Scientist: The target is the ATP synthase F1 complex delta/epsilon subunit N-terminal domain-containing protein from unclassified Candidatus Peregrinibacteria.

Target: MSDFHLTIRTPDKDVFSGVVSSVSFHAEDGQAQVLAHHASYMATIQFSTVKVDGETGGASYLARSGFFHFDHKKNEALLLCIYCEEQSEVSYQTVEEYLKFLASELEKGDLSDFQVLYLKGEKLAVEKQVKTKEA

Starting minibinder: NRKEKRKQFKDDLDDLFDEIEEIFEEAIEENGLDEDDESYKELKKSFFSLQKELKQLNRHANFLFKQ

Modelled complex:
């Protein structure tokens, strides 16, 4: 089985620390996917989902202002970011809280065109899910 | 505690600054490049960009530490 240790850290907390099989994100220079024993790699993230997969399932995070490093010699990855939170239905107590979060990120105005399109798409998808459940 | 997490974050940043320098120096030495090579200039631009972004991250972190 091919895995590596990933740490996702912000100034105030460790957001994730554990063994994973892959991590994927949109780096400043394009979409990246990192697997175990990847060549040493560094990238920056302005704003992206970070998708993490492991044997027991996957998780998704929303990261902002990040710097990613995979160390081939240690077979370890580190993501340092100013902002990072787990992006799941249970991470927010209500869908309304999640929609407010997405709206606030769009209002900050420091996003690329791709990041804006991504967040608008996520917001519409969540709104559609709420409308379908009410029906 | 928060002070310990901020120290850990700063330590990780410092390690990454050192790693960038080490990787750049190893790449130059391994390929026998000097300052006049176009490959040296391209590589230096790449690593300088990484350093700049990491410095920006460091400034953001320092600003937050004052909150």
């Amino acid at each position: 089985m091919s895995d590596f240790h990933l740490t996702i850290r912000t100034p105030d907390k460790d957001v994730f620390s554990g063994v994973v099989s892959s991590v994927s994100f949109h780096a400043e220079d394009g979409q990246a996917q990192v697997l175990a024993h990847h060549a040493s790699y560094m990238a920056t993230i302005q704003f992206s989902t970070v998708k993490v997969d492991g044997e027991t399932g996957g998780a998704s995070y929303l990261a902002r202002s990040g710097f990613f490093h995979f160390d081939h010699k240690k077979n370890e990855a580190l993501l340092l970011c100013i902002y990072c939170e787990e992006q799941s239905e249970v991470s927010y107590q209500t869908v309304e809280e999640y929609l407010k979060f997405l709206a606030s990120e769009l209002e900050k105005g420091d996003l690329s065109d791709f990041q804006v399109l991504y967040l608008k798409g996520e917001k519409l998808a969540v709104e559609k899910q709420v409308k379908t459940k009410e029906a | 505690n928060r002070k310990e997490k901020r120290k850990q974050f700063k330590d990780d940043l410092d390690d990454l600054f050192d790693e960038i320098e080490e990787i750049f120096e190893e790449a130059i030495e391994e390929n026998g490049l000097d300052e006049d090579d176009e490959s040296y200039k391209e590589l230096k631009k790449s690593f300088f960009s990484l350093q700049k972004e990491l410095k920006q991250l460091n400034r953001h972190a320092n600003f937050l530490f004052k909150q």

Colleague: Every structure and binding outcome here comes from computation rather than experiment.

Scientist: What happens with binder mutations L13N, E19H and L50I?

Colleague: The modelled interface deteriorates. I50 keeps the packing against target M42 and F67, but N13 only grazes target L80, and H19 loses target M42. Reduced hydrophobic contact may be responsible.

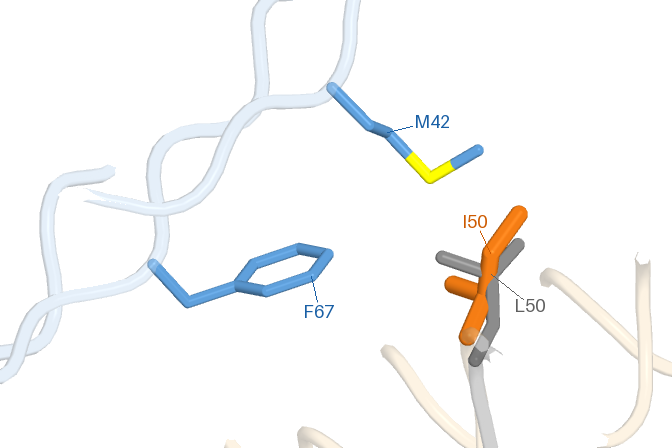
L50I beside target M42 and F67, with the old side chain gray, the new one orange and target residues blue. These views use one predicted model apiece and draw its polar contacts as dashes; the discussion ignores those that don't recur across predictions.

Scientist: And L16H with H60T?

Colleague: That pair is predicted to be strongly deleterious. H16 hydrogen-bonds to target H69 but gives up leucine's contact with target L80, while T60 still meets target I82. A polar ring may suit the greasy surface under position 16 poorly.

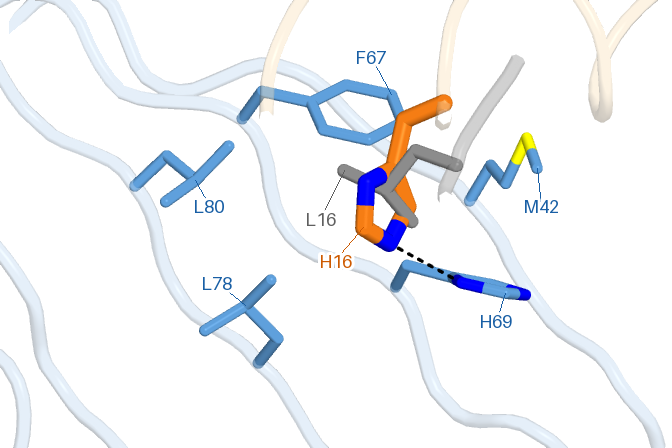
L16H among target F67, H69 and L80.

Scientist: What about K5W and Q8N?

Colleague: They are predicted to be neutral. W5 trades a salt bridge with target D14 for packing along target D12, K13 and D14, and N8 stays against target R9. Binder R6 also loses its salt bridge, so packing may be offsetting lost charge pairs.

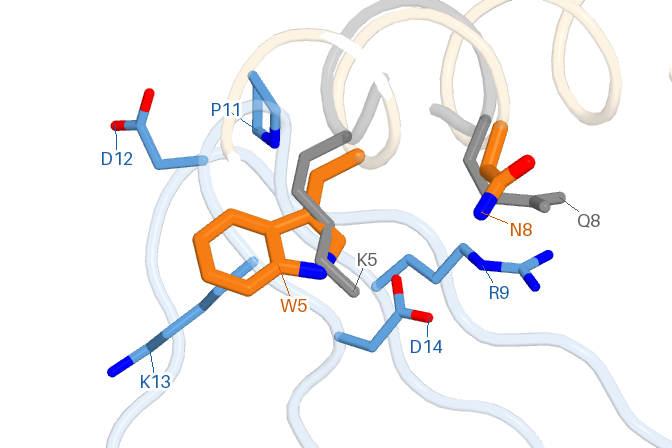
K5W and Q8N near target R9, D12, K13 and D14.

Scientist: How do L13I and E53L fare?

Colleague: The modelled interface holds level. L53 removes a like charge near target E28 and retains target T44, but I13 largely slips off target L80. The effects may cancel, or both may be small.

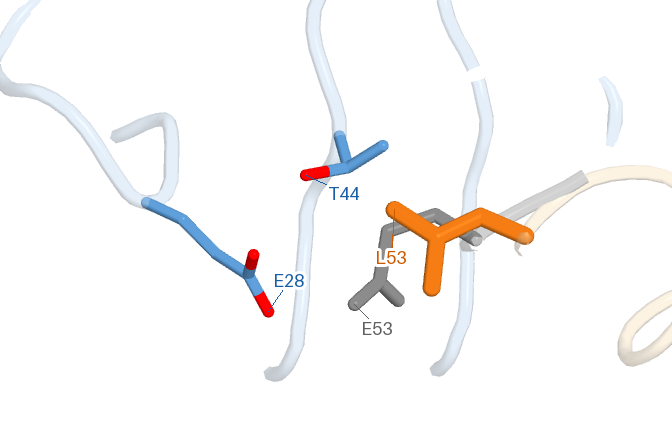
E53L beside target E28 and T44.

Scientist: What of R2Y, L16M, E19H and I20V?

Colleague: The modelled interface deteriorates sharply. Binder positions 2 and 6 lose their salt bridges to target D12, and positions 19 and 50 lose target M42, which V20 still touches. These losses may outweigh M16's added contact with target L78.

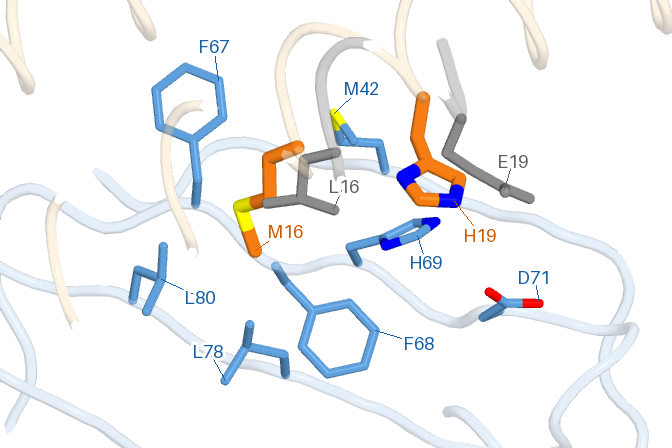
L16M and E19H near target M42, F67, H69 and L80.

Scientist: And S49K with H60L?

Colleague: This candidate is predicted to be beneficial and becomes the best design so far. Position 49 has no lasting contact before or after. Where histidine met only target I82, L60 also reaches target F114 and Y118. Leucine against aromatic rings plausibly explains the gain, though neither mutation appears alone.

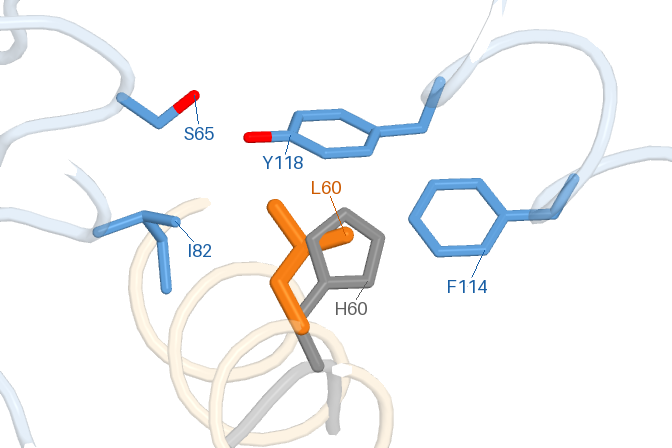
H60L among target I82, F114 and Y118.

Scientist: Building on that, what do R6Y, I20V and R59A do?

Colleague: The modelled interface improves, and all three carry forward. Y6 gives up the salt bridge to target D12 while keeping the packing and backbone hydrogen bond with target P11. V20 stays on target M42, and position 59 still has no stable partner. These contacts don't explain the gain.

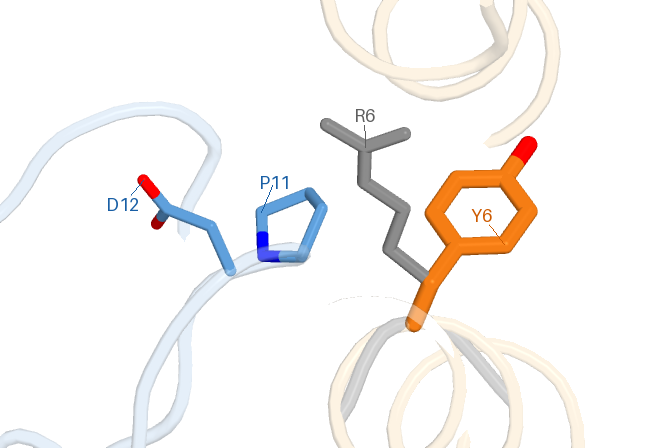
R6Y beside target P11 and D12.

Scientist: How about Q8W, K49N, L57Y and F63S?

Colleague: They are predicted to be severely deleterious, leaving no reliable binding arrangement. Q8, L57 and F63 previously rested on target R9, I82 and Q115, respectively. Crowding by the larger rings is possible, but no single mutation can be blamed.

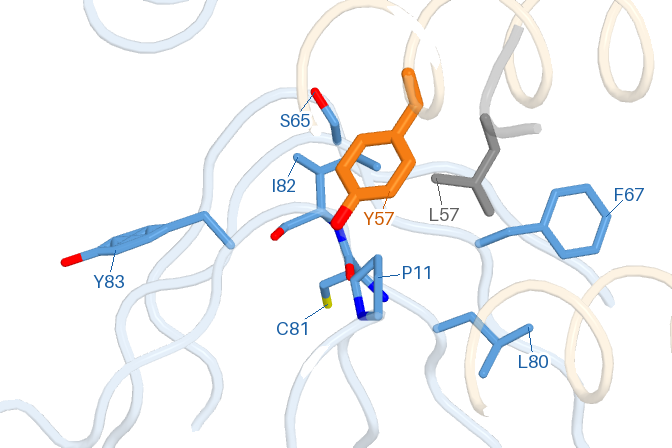
L57Y superimposed on the earlier pose, near target P11 and I82.

Scientist: What about R2H, D12Y, I23S and F63Y?

Colleague: The modelled interface deteriorates badly, and the binder's placement becomes uncertain. Tyrosine cannot reproduce binder D12's salt bridge with target R9, and serine offers target M42 less hydrophobic surface than I23 did. Either could matter.

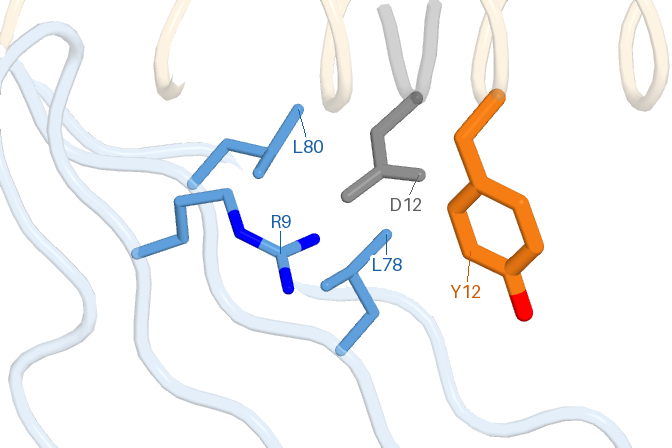
D12Y superimposed on the earlier pose, near target R9, L78 and L80.

Scientist: And L16N, L57R, A61G and F65E?

Colleague: The prediction is strongly deleterious, and the binder shifts. N16 hydrogen-bonds to target H69 but leaves target L78 and L80, while G61 and E65 disengage. R57 gains a salt bridge to target D12 and a hydrogen bond to target I82's backbone. Apparently these polar links cannot replace the lost packing.

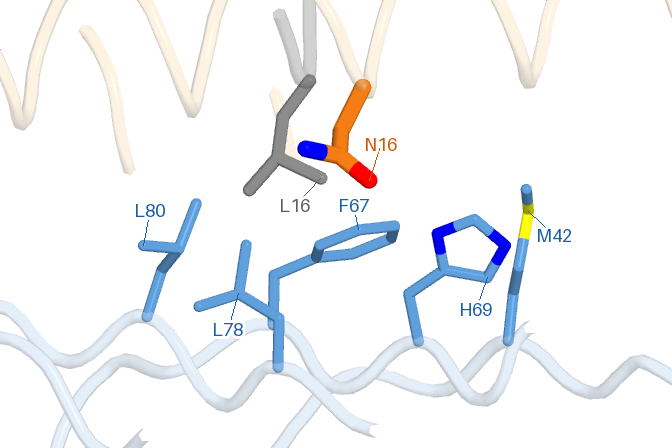
L16N among target F67, H69, L78 and L80.

Scientist: What follows from Y6P and F63Q?

Colleague: A large deterioration of the modelled interface. P6 loses the backbone hydrogen bond to target P11, Q63 leaves target Q115, and binder K5 parts from target D14. Proline lacks a backbone amide hydrogen and may distort the first helix.

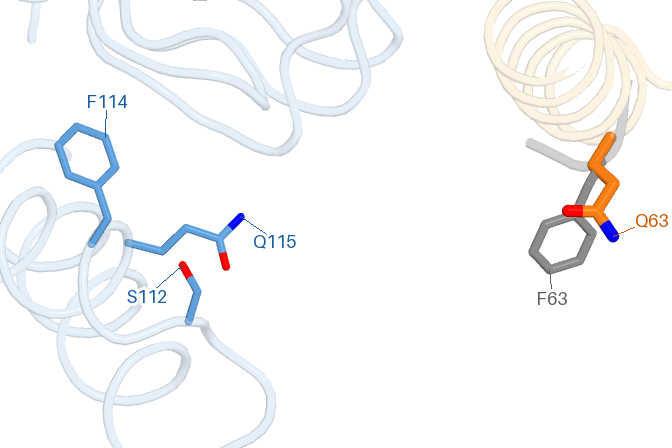
F63Q near target F114 and Q115.

Scientist: How do L13V, D14A, L50Y and F65A compare?

Colleague: They are predicted to be deleterious. Y50 adds a hydrogen bond to target M42's backbone, but V13 scarcely reaches target L80, and A65 loses target P11 and D12. Binder position 14 remains unengaged. The shorter side chains probably sacrifice useful packing.

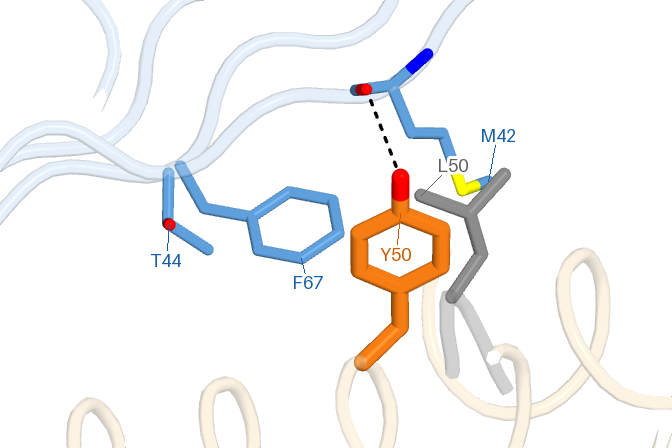
L50Y beside target M42, T44 and F67.

Scientist: And F9Q with L54K?

Colleague: The modelled interface deteriorates greatly, with no dependable placement. F9 lay across target R9, T10, P11 and L80, and L54 against target F67. Polar replacements likely fit these largely nonpolar contacts poorly.

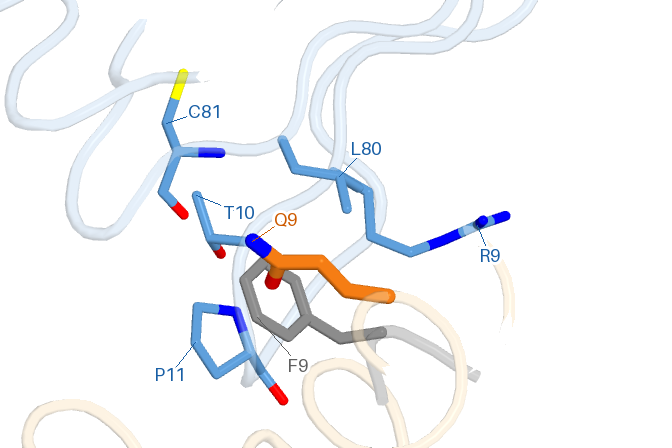
F9Q superimposed on the earlier pose, near target R9, T10, P11 and L80.

Scientist: What about K5F and Q8E?

Colleague: The predicted effect is neutral. F5 keeps lysine's packing but loses the salt bridge to target D14. E8 gains one with target R9, though it sits near the like-charged target D14. The exchange seems roughly even.

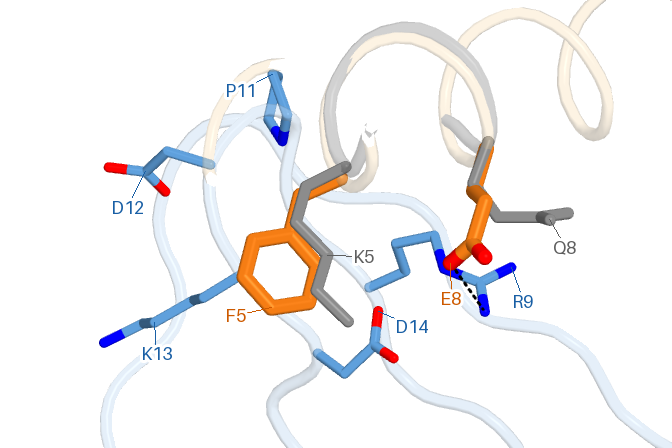
K5F and Q8E near target R9, K13 and D14.

Scientist: How does L57Y with L60V do?

Colleague: It is predicted to be highly deleterious. Y57 adds packing with target P11 and a hydrogen bond to target D12, but V60 loses target I82 and Y118, retaining only target F114. Valine may be too short, although tyrosine could share the blame.

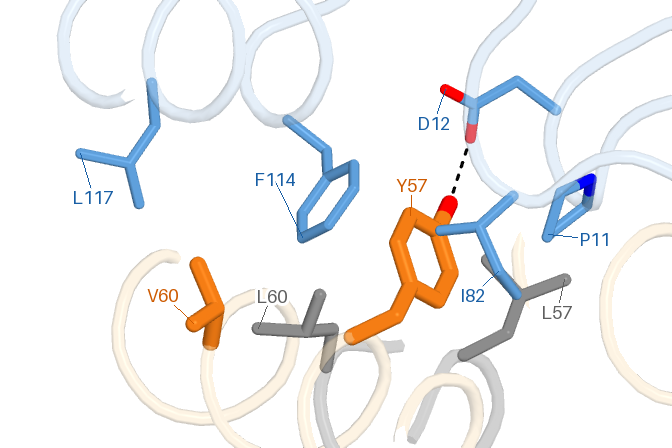
L57Y and L60V among target P11, D12, I82 and F114.

Scientist: And F9N with L60R?

Colleague: The modelled interface deteriorates steeply, and no trustworthy arrangement emerges. The ring over target P11 and L80 becomes a small amide, and the leucine against target I82 and Y118 becomes charged. That probably removes hydrophobic anchors from both helices.

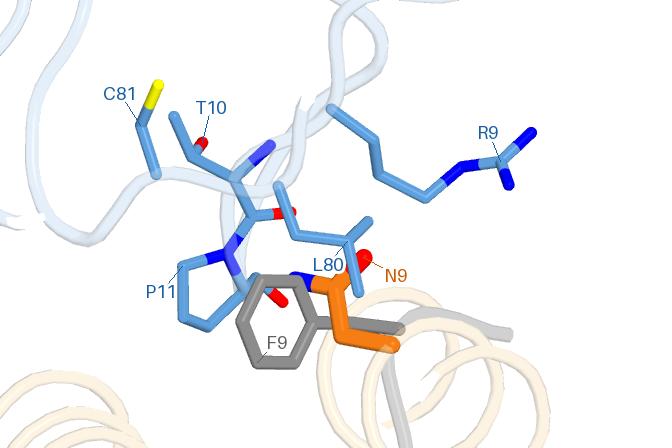
F9N superimposed on the earlier pose, near target P11 and L80.

Scientist: What about E19A, V20A, L50N and F63Y?

Colleague: The modelled interface improves, so all four are kept. Where F63 met target Q115, Y63 also contacts target L111 and L119 and hydrogen-bonds to target E105. A19 sheds packing but removes a negative charge near target D71. A20 and N50 retain their partners, and binder E26 gains a salt bridge with target K73. Tyrosine's hydroxyl and reduced repulsion may both help, but their contributions cannot be separated.

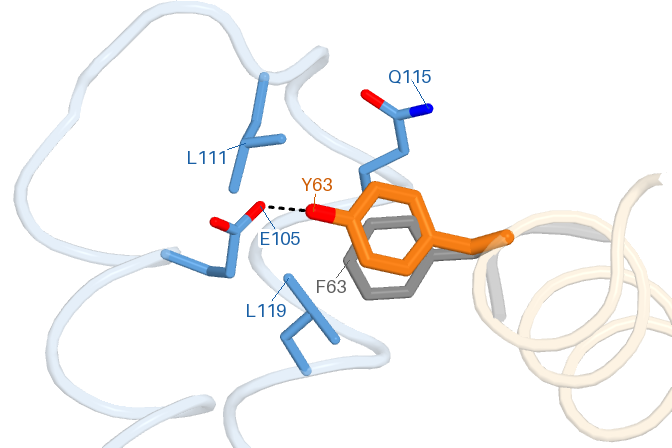
F63Y among target E105, L111, Q115 and L119.

Scientist: Which design is best overall?

Colleague: That candidate, whose interface is confidently modelled and predicted to be far better than the starting one. It carries R6Y, E19A, I20A, S49K, L50N, R59A, H60L and F63Y.

Its sequence: NRKEKYKQFKDDLDDLFDAAEEIFEEAIEENGLDEDDESYKELKKSFFKNQKELKQLNALANYLFKQ

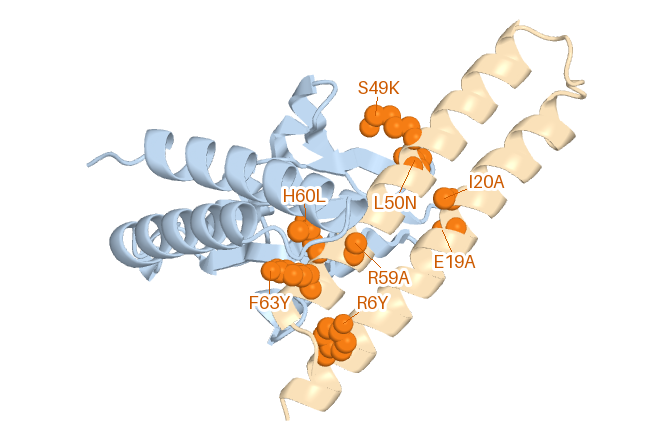
The final complex, with the target pale blue, the binder pale orange and side chains that differ from the start as orange spheres.

Scientist: So what does this target want from a binder?

Colleague: The predictions favor a hydrophobic face with polar partners around it, though every lesson is inferred from grouped mutations. On the binder's first helix, that means aromatic F9 over target P11 and L80, leucines at 13 and 16 against target L80, and acidic D12 paired with target R9. Binder I23 covers target M42, and position 6 supplies a backbone hydrogen bond to target P11.

On the second helix, they favor L54 against target F67, L57 against target I82, and L60 spanning target I82 and Y118. Aromatic residues complete the face, with Y63 reaching target E105 and F65 resting on target P11.

Binder positions 5 and 8 tolerate some variety, and 19 and 20 can be small. The predictions argue against proline at 6, polar residues at 9 or 16, losing the acid at 12, tyrosine or arginine at 57, and a shorter or charged residue at 60. They also discourage trading established hydrophobic packing for an extra hydrogen bond.